User: What is the target, and where does the binder sit?

Expert: It is a DUF1573 domain-containing protein from Chitinophagaceae, possibly just one domain of it. The site consists mostly of strands and neighboring loops. All structures and binding effects here are model predictions, not experimental findings.

User: Here are the starting sequences.

Target: MKRIFFIAVSLFMLNNLKAQTSPAKDINSVFQFSNSEYNFGKIPFGKPVKYDLSIKNIGMDSASLDNVQVGCGCTTPEYEKGKRFGPGQTIKLTLGFNGNTMGAFSKFATLYLSGGYSKVVTFKGETFTTPPPTPASTSTSTQKVKQF

Binder, a 94-residue minibinder: SELELKVRAIREITKELVKELEKMIKKTKSDIKDDLIDLKKEAQFFLKNPSYSDKDSFKVAKVIIDFLEDLAKKDPKNAKILKKFIDKLKKAVQ

Structure prediction before any mutation:
């Protein structure tokens, strides 16, 4: 009976703490991202590409990027794992894609930041094996073929 | 909450999608098989982490929708089933 009353009091106190901490869990109050989506557009099949994402600490505490998880070996994250950056400072994450998906691709990565924050970032594009197709082209694959 | 219910629906639809992809992969002998495997891996990557925020869960659902739309164009044999998942996921993210 005493344990039941202590549990009920603890749940009440935890509920009040949850209400106070909800704004602190908003990642946009502590980190600013240069983007969360990126479109490579049309790229040659098999051509590695990469793009940069900047993360600014807009909070009051020292922070770090502790992990970046990806769904396949086709995506390569490059960053200084666990490097501390203070309020107002910026770090860079580079996401590389190997280009070995034929046609359209859509991928995501999960960033794990200090303070228990996480962020999904996405990228997409389309690979091709010949010069980008133009519906109004007057020649087939190359105009030199007609010359021969 | 309504957002929590939507995220739960997204995760359940994605679990069902993985099961259907496993069936499609077993039946497929063409080069589309690699695309089906890639979609399954992307879906499983999402499901392995239970702690995504509501906003991030919606972002992943949109990635899966984009992948499904591209795959439905390439795979007429499975397009009806793939479009069913597209419609379910689009409704869940609204």
């Amino acid at each position: 009976m005493k344990r039941i009353f202590f549990i009920a009091v603890s749940l009440f106190m935890l509920n009040n703490l949850k209400a106070q901490t909800s704004p602190a869990k908003d990642i946009n109050s502590v980190f600013q991202f240069s983007n969360s989506e990126y479109n490579f557009g049309k790229i040659p099949f098999g051509k590695p590409v990469k793009y940069d994402l900047s993360i600014k600490n807009i909070g009051m505490d020292s922070a770090s990027l502790d992990n970046v998880q990806v769904g396949c070996g086709c995506t390569t994250p490059e960053y200084e794992k666990g490097k501390r950056f203070g309020p107002g400072q910026t770090i860079k994450l580079t996401l590389g894609f190997n280009g070995n998906t034929m046609g359209a691709f859509s991928k995501f990565a999960t960033l794990y930041l200090s303070g228990g924050y996480s962020k999904v970032v996405t990228f997409k594009g389309e690979t091709f094996t010949t010069p980008p197709p133009t519906p109004a082209s007057t020649s087939t694959s190359t105009q030199k073929v007609k010359q021969f | 909450s309504e957002l929590e219910l939507k995220v739960r629906a997204i995760r359940e639809i994605t679990k069902e999608l993985v099961k259907e992809l496993e069936k499609m992969i077993k039946k497929t002998k063409s080069d589309i098989k690699d695309d089906l495997i890639d979609l399954k891996k992307e879906a499983q990557f999402f499901l392995k982490n239970p702690s995504y925020s509501d906003k991030d869960s919606f972002k992943v659902a949109k990635v899966i929708i984009d992948f499904l739309e591209d795959l439905a164009k390439k795979d007429p044999k499975n397009a009806k089933i793939l479009k069913k998942f597209i419609d379910k996921l689009k409704k869940a993210v609204q």

How do they meet?

Expert: The binder's second helix lies against target Q69 to G71, K107 and F108. The following loop reaches target T110 and Y112, and the third helix runs from target V120 past S106 to M102.

User: What happens with D56N and K74A, both in the binder's third helix?

Expert: Predicted binding is weaker, so the start remains the running best. N56 keeps the aspartate's hydrogen bond to the target's V120 backbone and adds bonding to S118, while A74 loses the bond to the M102 backbone. Either the removed charges or that lost bond could be responsible.

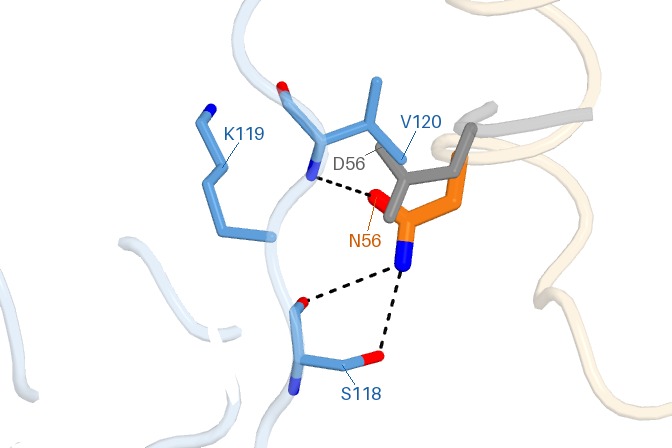
D56N near target S118, K119 and V120, with the old side chain gray, the new one orange and target residues blue. Each close-up shows one of several predicted models, with close polar atoms joined by dashes; a bond that most other predictions lack is treated as absent in the text.

User: And F45N in the second helix, with Y52L in the following loop?

Expert: The modelled interaction gets weaker. N45 hydrogen-bonds to the target's V70 backbone but gives up the ring's packing on G71 and F108. L52 still touches target V120 but loses T110. Both mutations remove aromatic surface, and their effects cannot be separated here.

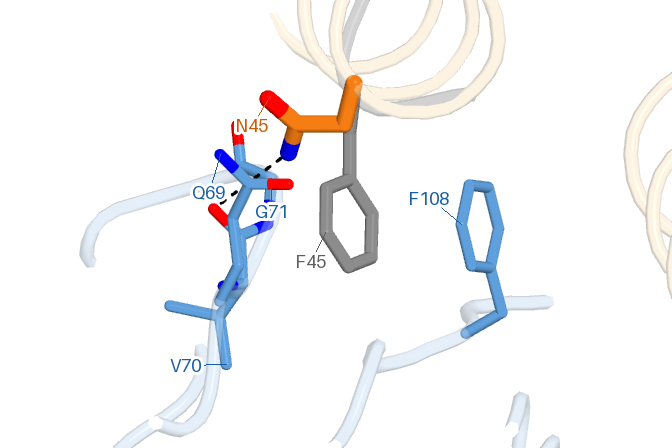
F45N near target Q69, V70, G71 and F108, with the old binder laid onto the new pose.

User: What about D31G in a loop and D70N in the third helix?

Expert: This pair is predicted to improve binding and becomes the running best. Position 31 has no steady target contact either way, and N70 rests on target A104 as the aspartate does. The contacts don't explain the gain, though shedding negative charge might contribute.

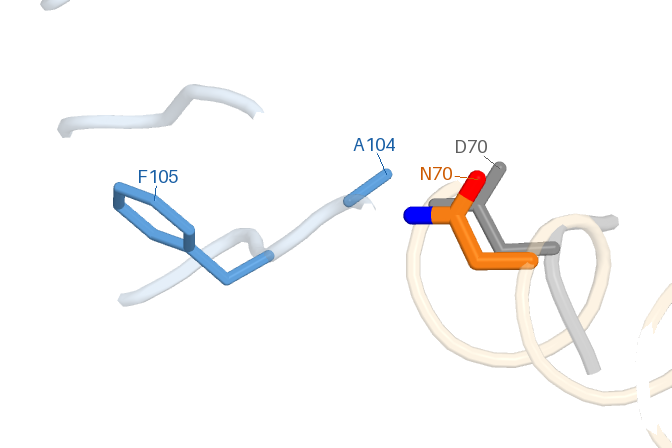
D70N near target A104 and F105.

User: What does D56A do on that background?

Expert: Predicted binding is much weaker. Alanine still touches target V120 but loses the hydrogen bond to its backbone and the packing on K119. This suggests the site needs a polar group able to reach that backbone.

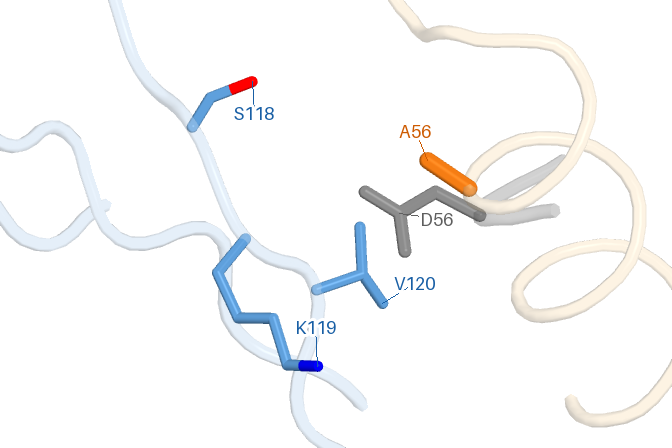
D56A near target S118, K119 and V120.

User: How about D38N in the second helix, with N49K in the following loop?

Expert: Predicted binding is essentially unchanged, and neither is kept. D38 only grazes target T101 and K107, and N38 has no steady contact. K49 trades a hydrogen bond to target Y112 for packing on T110 and Y112, possibly an even exchange.

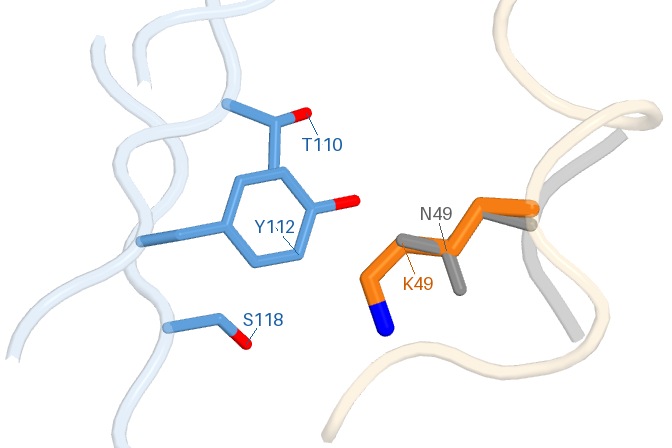
N49K near target T110, Y112 and S118.

User: And D35N, in the second helix?

Expert: The modelled interaction gets stronger, making this variant the running best. D35 has no steady contact, whereas N35 hydrogen-bonds to the target's M102 backbone, plausibly because an amide can donate a bond and a carboxylate cannot. Binder F46 also gains packing on target F108, while binder K74 loses its bond to M102.

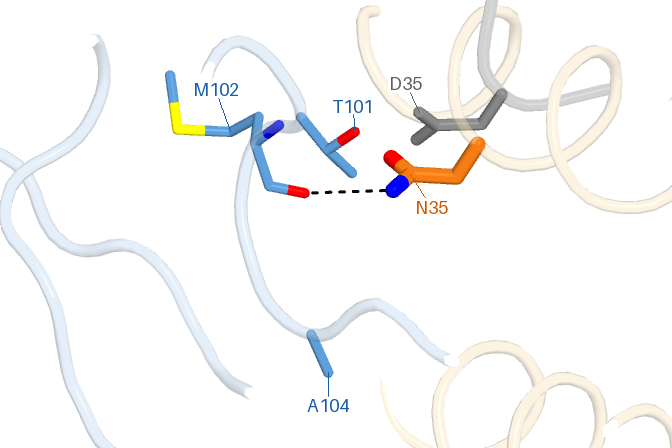
D35N near target T101, M102 and A104.

User: What comes of E42D, further along that helix?

Expert: It is predicted to impair binding sharply. D42 keeps the salt bridge to target K107 and touches F108, but loses the glutamate's packing on K107. The contacts just gained by binder N35 and F46 also vanish. The shorter side chain may force the helix to shift.

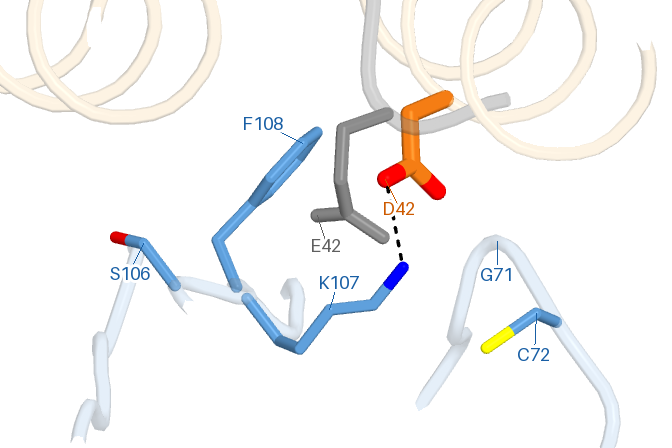
E42D near target G71, C72, S106, K107 and F108.

User: What about V60A with K74Q, both in the third helix?

Expert: Predicted binding is far weaker. V60 spans target F108 and V120, while alanine reaches only F108, and binder F46 loses F108 too. Position 74 only brushes the target before and after, so lost hydrophobic packing is the likelier, though unisolated, cause.

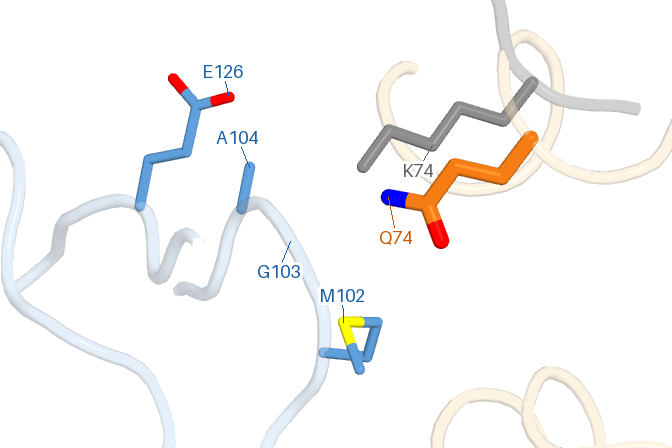
K74Q near target M102, G103, A104 and E126.

User: And D56L with F67T, in the same helix?

Expert: The modelled interaction gets much weaker. L56 lies against target S118 to V120 but cannot hydrogen-bond to the backbone, echoing D56A. T67 replaces ring packing on target S106 with a bond to its backbone. Binder F46, N49 and Y52 also lose contacts, and either mutation could contribute.

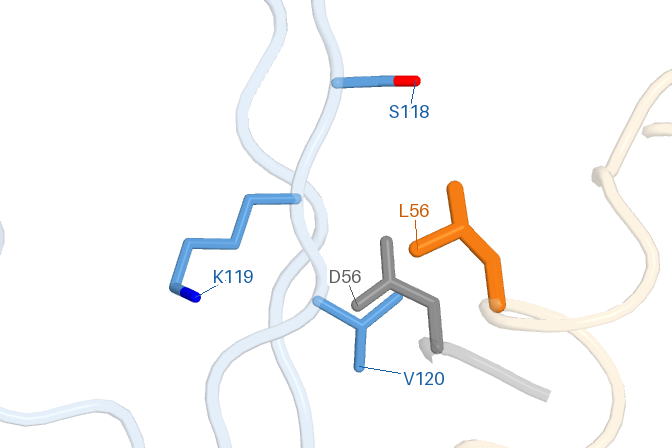
D56L near target S118, K119 and V120.

User: How does F45W fare?

Expert: Predicted binding is much weaker. Tryptophan retains target Q69, G71 and F108 but loses V70. Binder N35 and F46 lose their contacts with M102 and F108, although K74 regains M102. The larger ring probably fits poorly and displaces the helix.

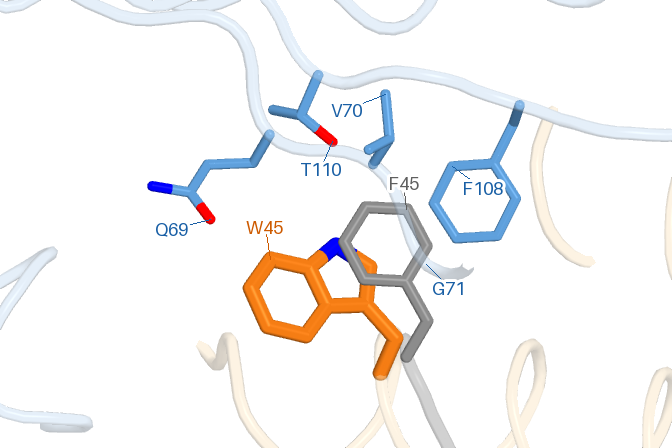
F45W near target Q69, V70, G71, F108 and T110.

User: What if F45W comes with V60T?

Expert: Together they are predicted to impair binding severely. No reliable pose emerges, so the new contacts are unknown. Both original residues touch target F108, and enlarging one while making the other polar may disrupt that patch.

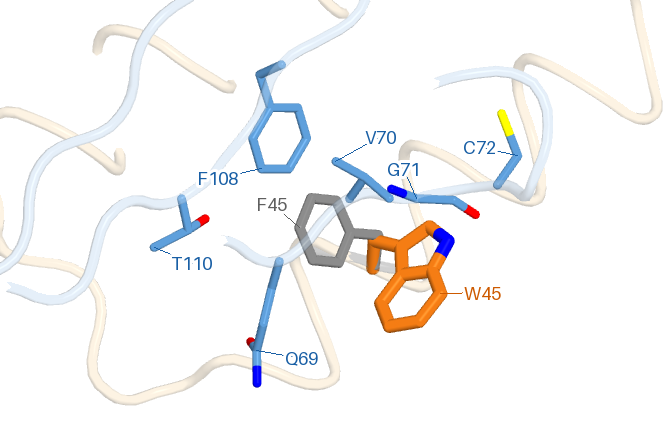
F45W near target Q69, V70, G71, C72, F108 and T110, with the variant laid onto the earlier design's pose.

User: What about V60I with F67I?

Expert: Predicted binding is stronger, and both join the running best. I60 keeps target F108 and V120, and I67 keeps S106. Binder K59 gains packing on target T122, while binder D56 and V63 lose K119 and F108 respectively. Isoleucine may fill these spaces more snugly, but neither mutation can be credited alone.

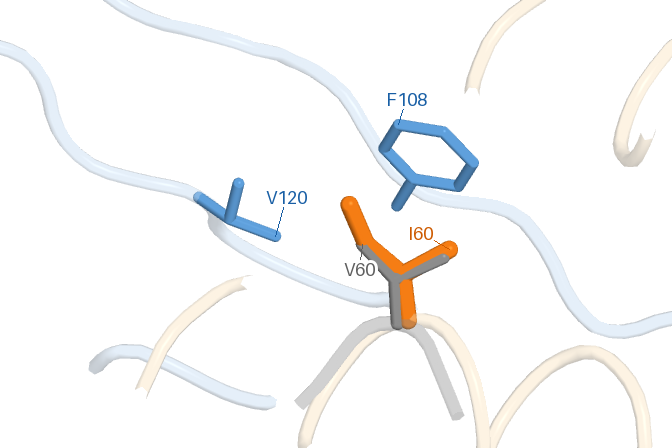
V60I near target F108 and V120.

User: And D38E?

Expert: The modelled interaction stays about the same, so the running best keeps D38, which by now hydrogen-bonds to target T101. Glutamate retains that bond, packs on T101 and adds a salt bridge to K107. The cost of desolvating and ordering a longer charged side chain may offset these additions.

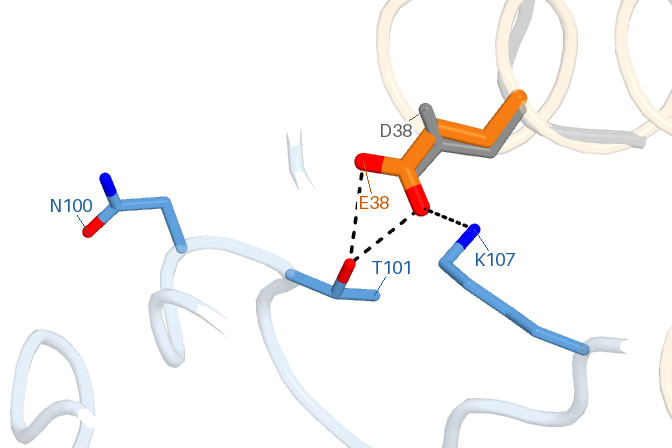
D38E near target N100, T101 and K107.

User: What happens with F45L and the reversion I60V?

Expert: Predicted binding is weaker. L45 still touches target Q69 to G71 and F108, and V60 still touches F108 and V120. With the same partners, the smaller side chains may simply bury less surface.

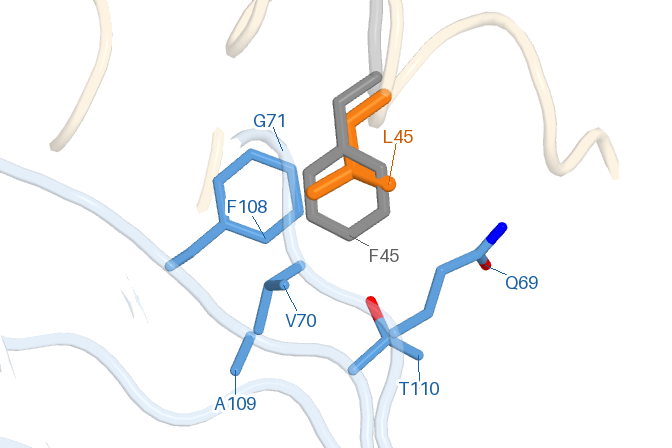
F45L near target Q69, V70, G71, F108, A109 and T110.

User: What does Y52L do alone?

Expert: It is predicted to impair binding. Tyrosine packs on target T110 and V120 and hydrogen-bonds to T110, whereas leucine hardly reaches either. Binder K59 also loses its bond to the V120 backbone, and binder D66 its packing on target S106. Both ring and hydroxyl probably matter.

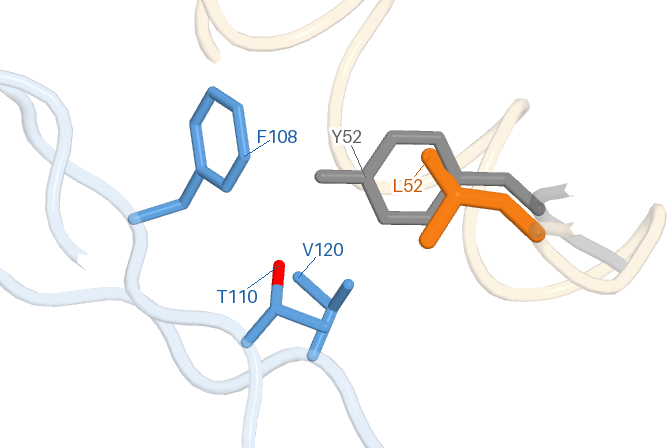
Y52L near target F108, T110 and V120.

User: And F45L with N70H?

Expert: The modelled interaction gets far weaker. L45 keeps the phenylalanine's partners, and H70 sits on target A104 as asparagine does, so the contacts leave the drop unexplained. Histidine may be too bulky there, but it never appears alone.

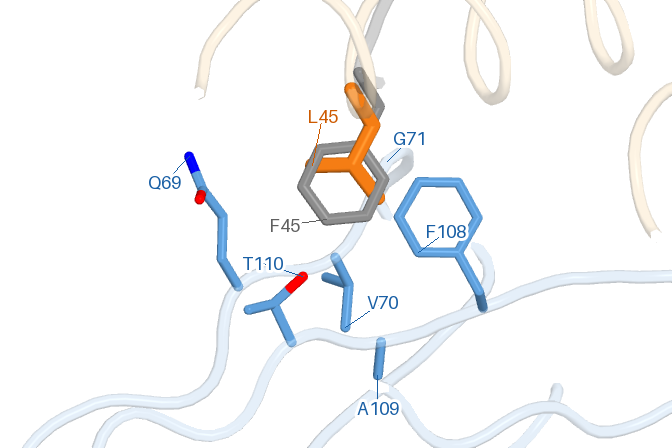
F45L near target Q69, V70, G71, F108, A109 and T110.

User: Which design is best overall?

Expert: The one carrying D31G, D35N, V60I, F67I and D70N. Its predicted binding is much stronger than the start's, and its interface is confidently modelled.

Final binder: SELELKVRAIREITKELVKELEKMIKKTKSGIKDNLIDLKKEAQFFLKNPSYSDKDSFKIAKVIIDILENLAKKDPKNAKILKKFIDKLKKAVQ

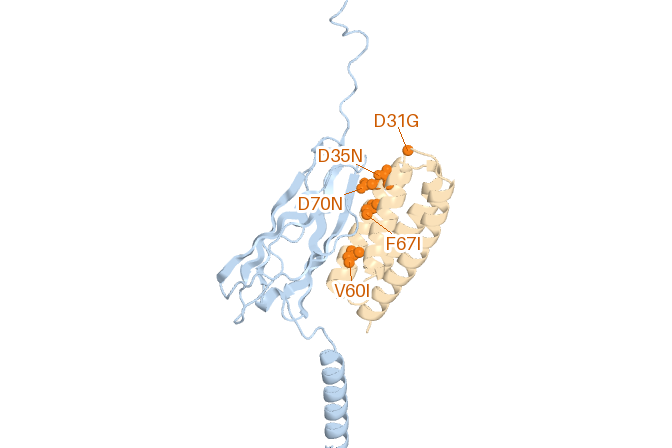
The final complex, with the target pale blue, the binder pale orange and side chains that differ from the start as orange spheres.

User: So what does this target want from a binder?

Expert: The predictions favor close hydrophobic packing around target F108 and V120. That means phenylalanine at binder 45, also covering target Q69 to G71, supported by F46, and isoleucine at 60, paired with isoleucine at 67 against target S106. Tyrosine at binder 52 supplies both packing and a hydrogen bond to target T110.

Around this core, they favor glutamate at binder 42 for target K107, aspartate at 56 for the V120 backbone, and asparagine at 35 for the M102 backbone. N70 beside target A104 is favored together with G31. Binder 38 and 49 appear more tolerant.

They argue against tryptophan at 45, shortening E42, leucine at 52 and nonpolar residues at 56. Smaller side chains at 45 or 60 also fare poorly, though only paired mutations show this. An added salt bridge or hydrogen bond does not by itself ensure stronger predicted binding.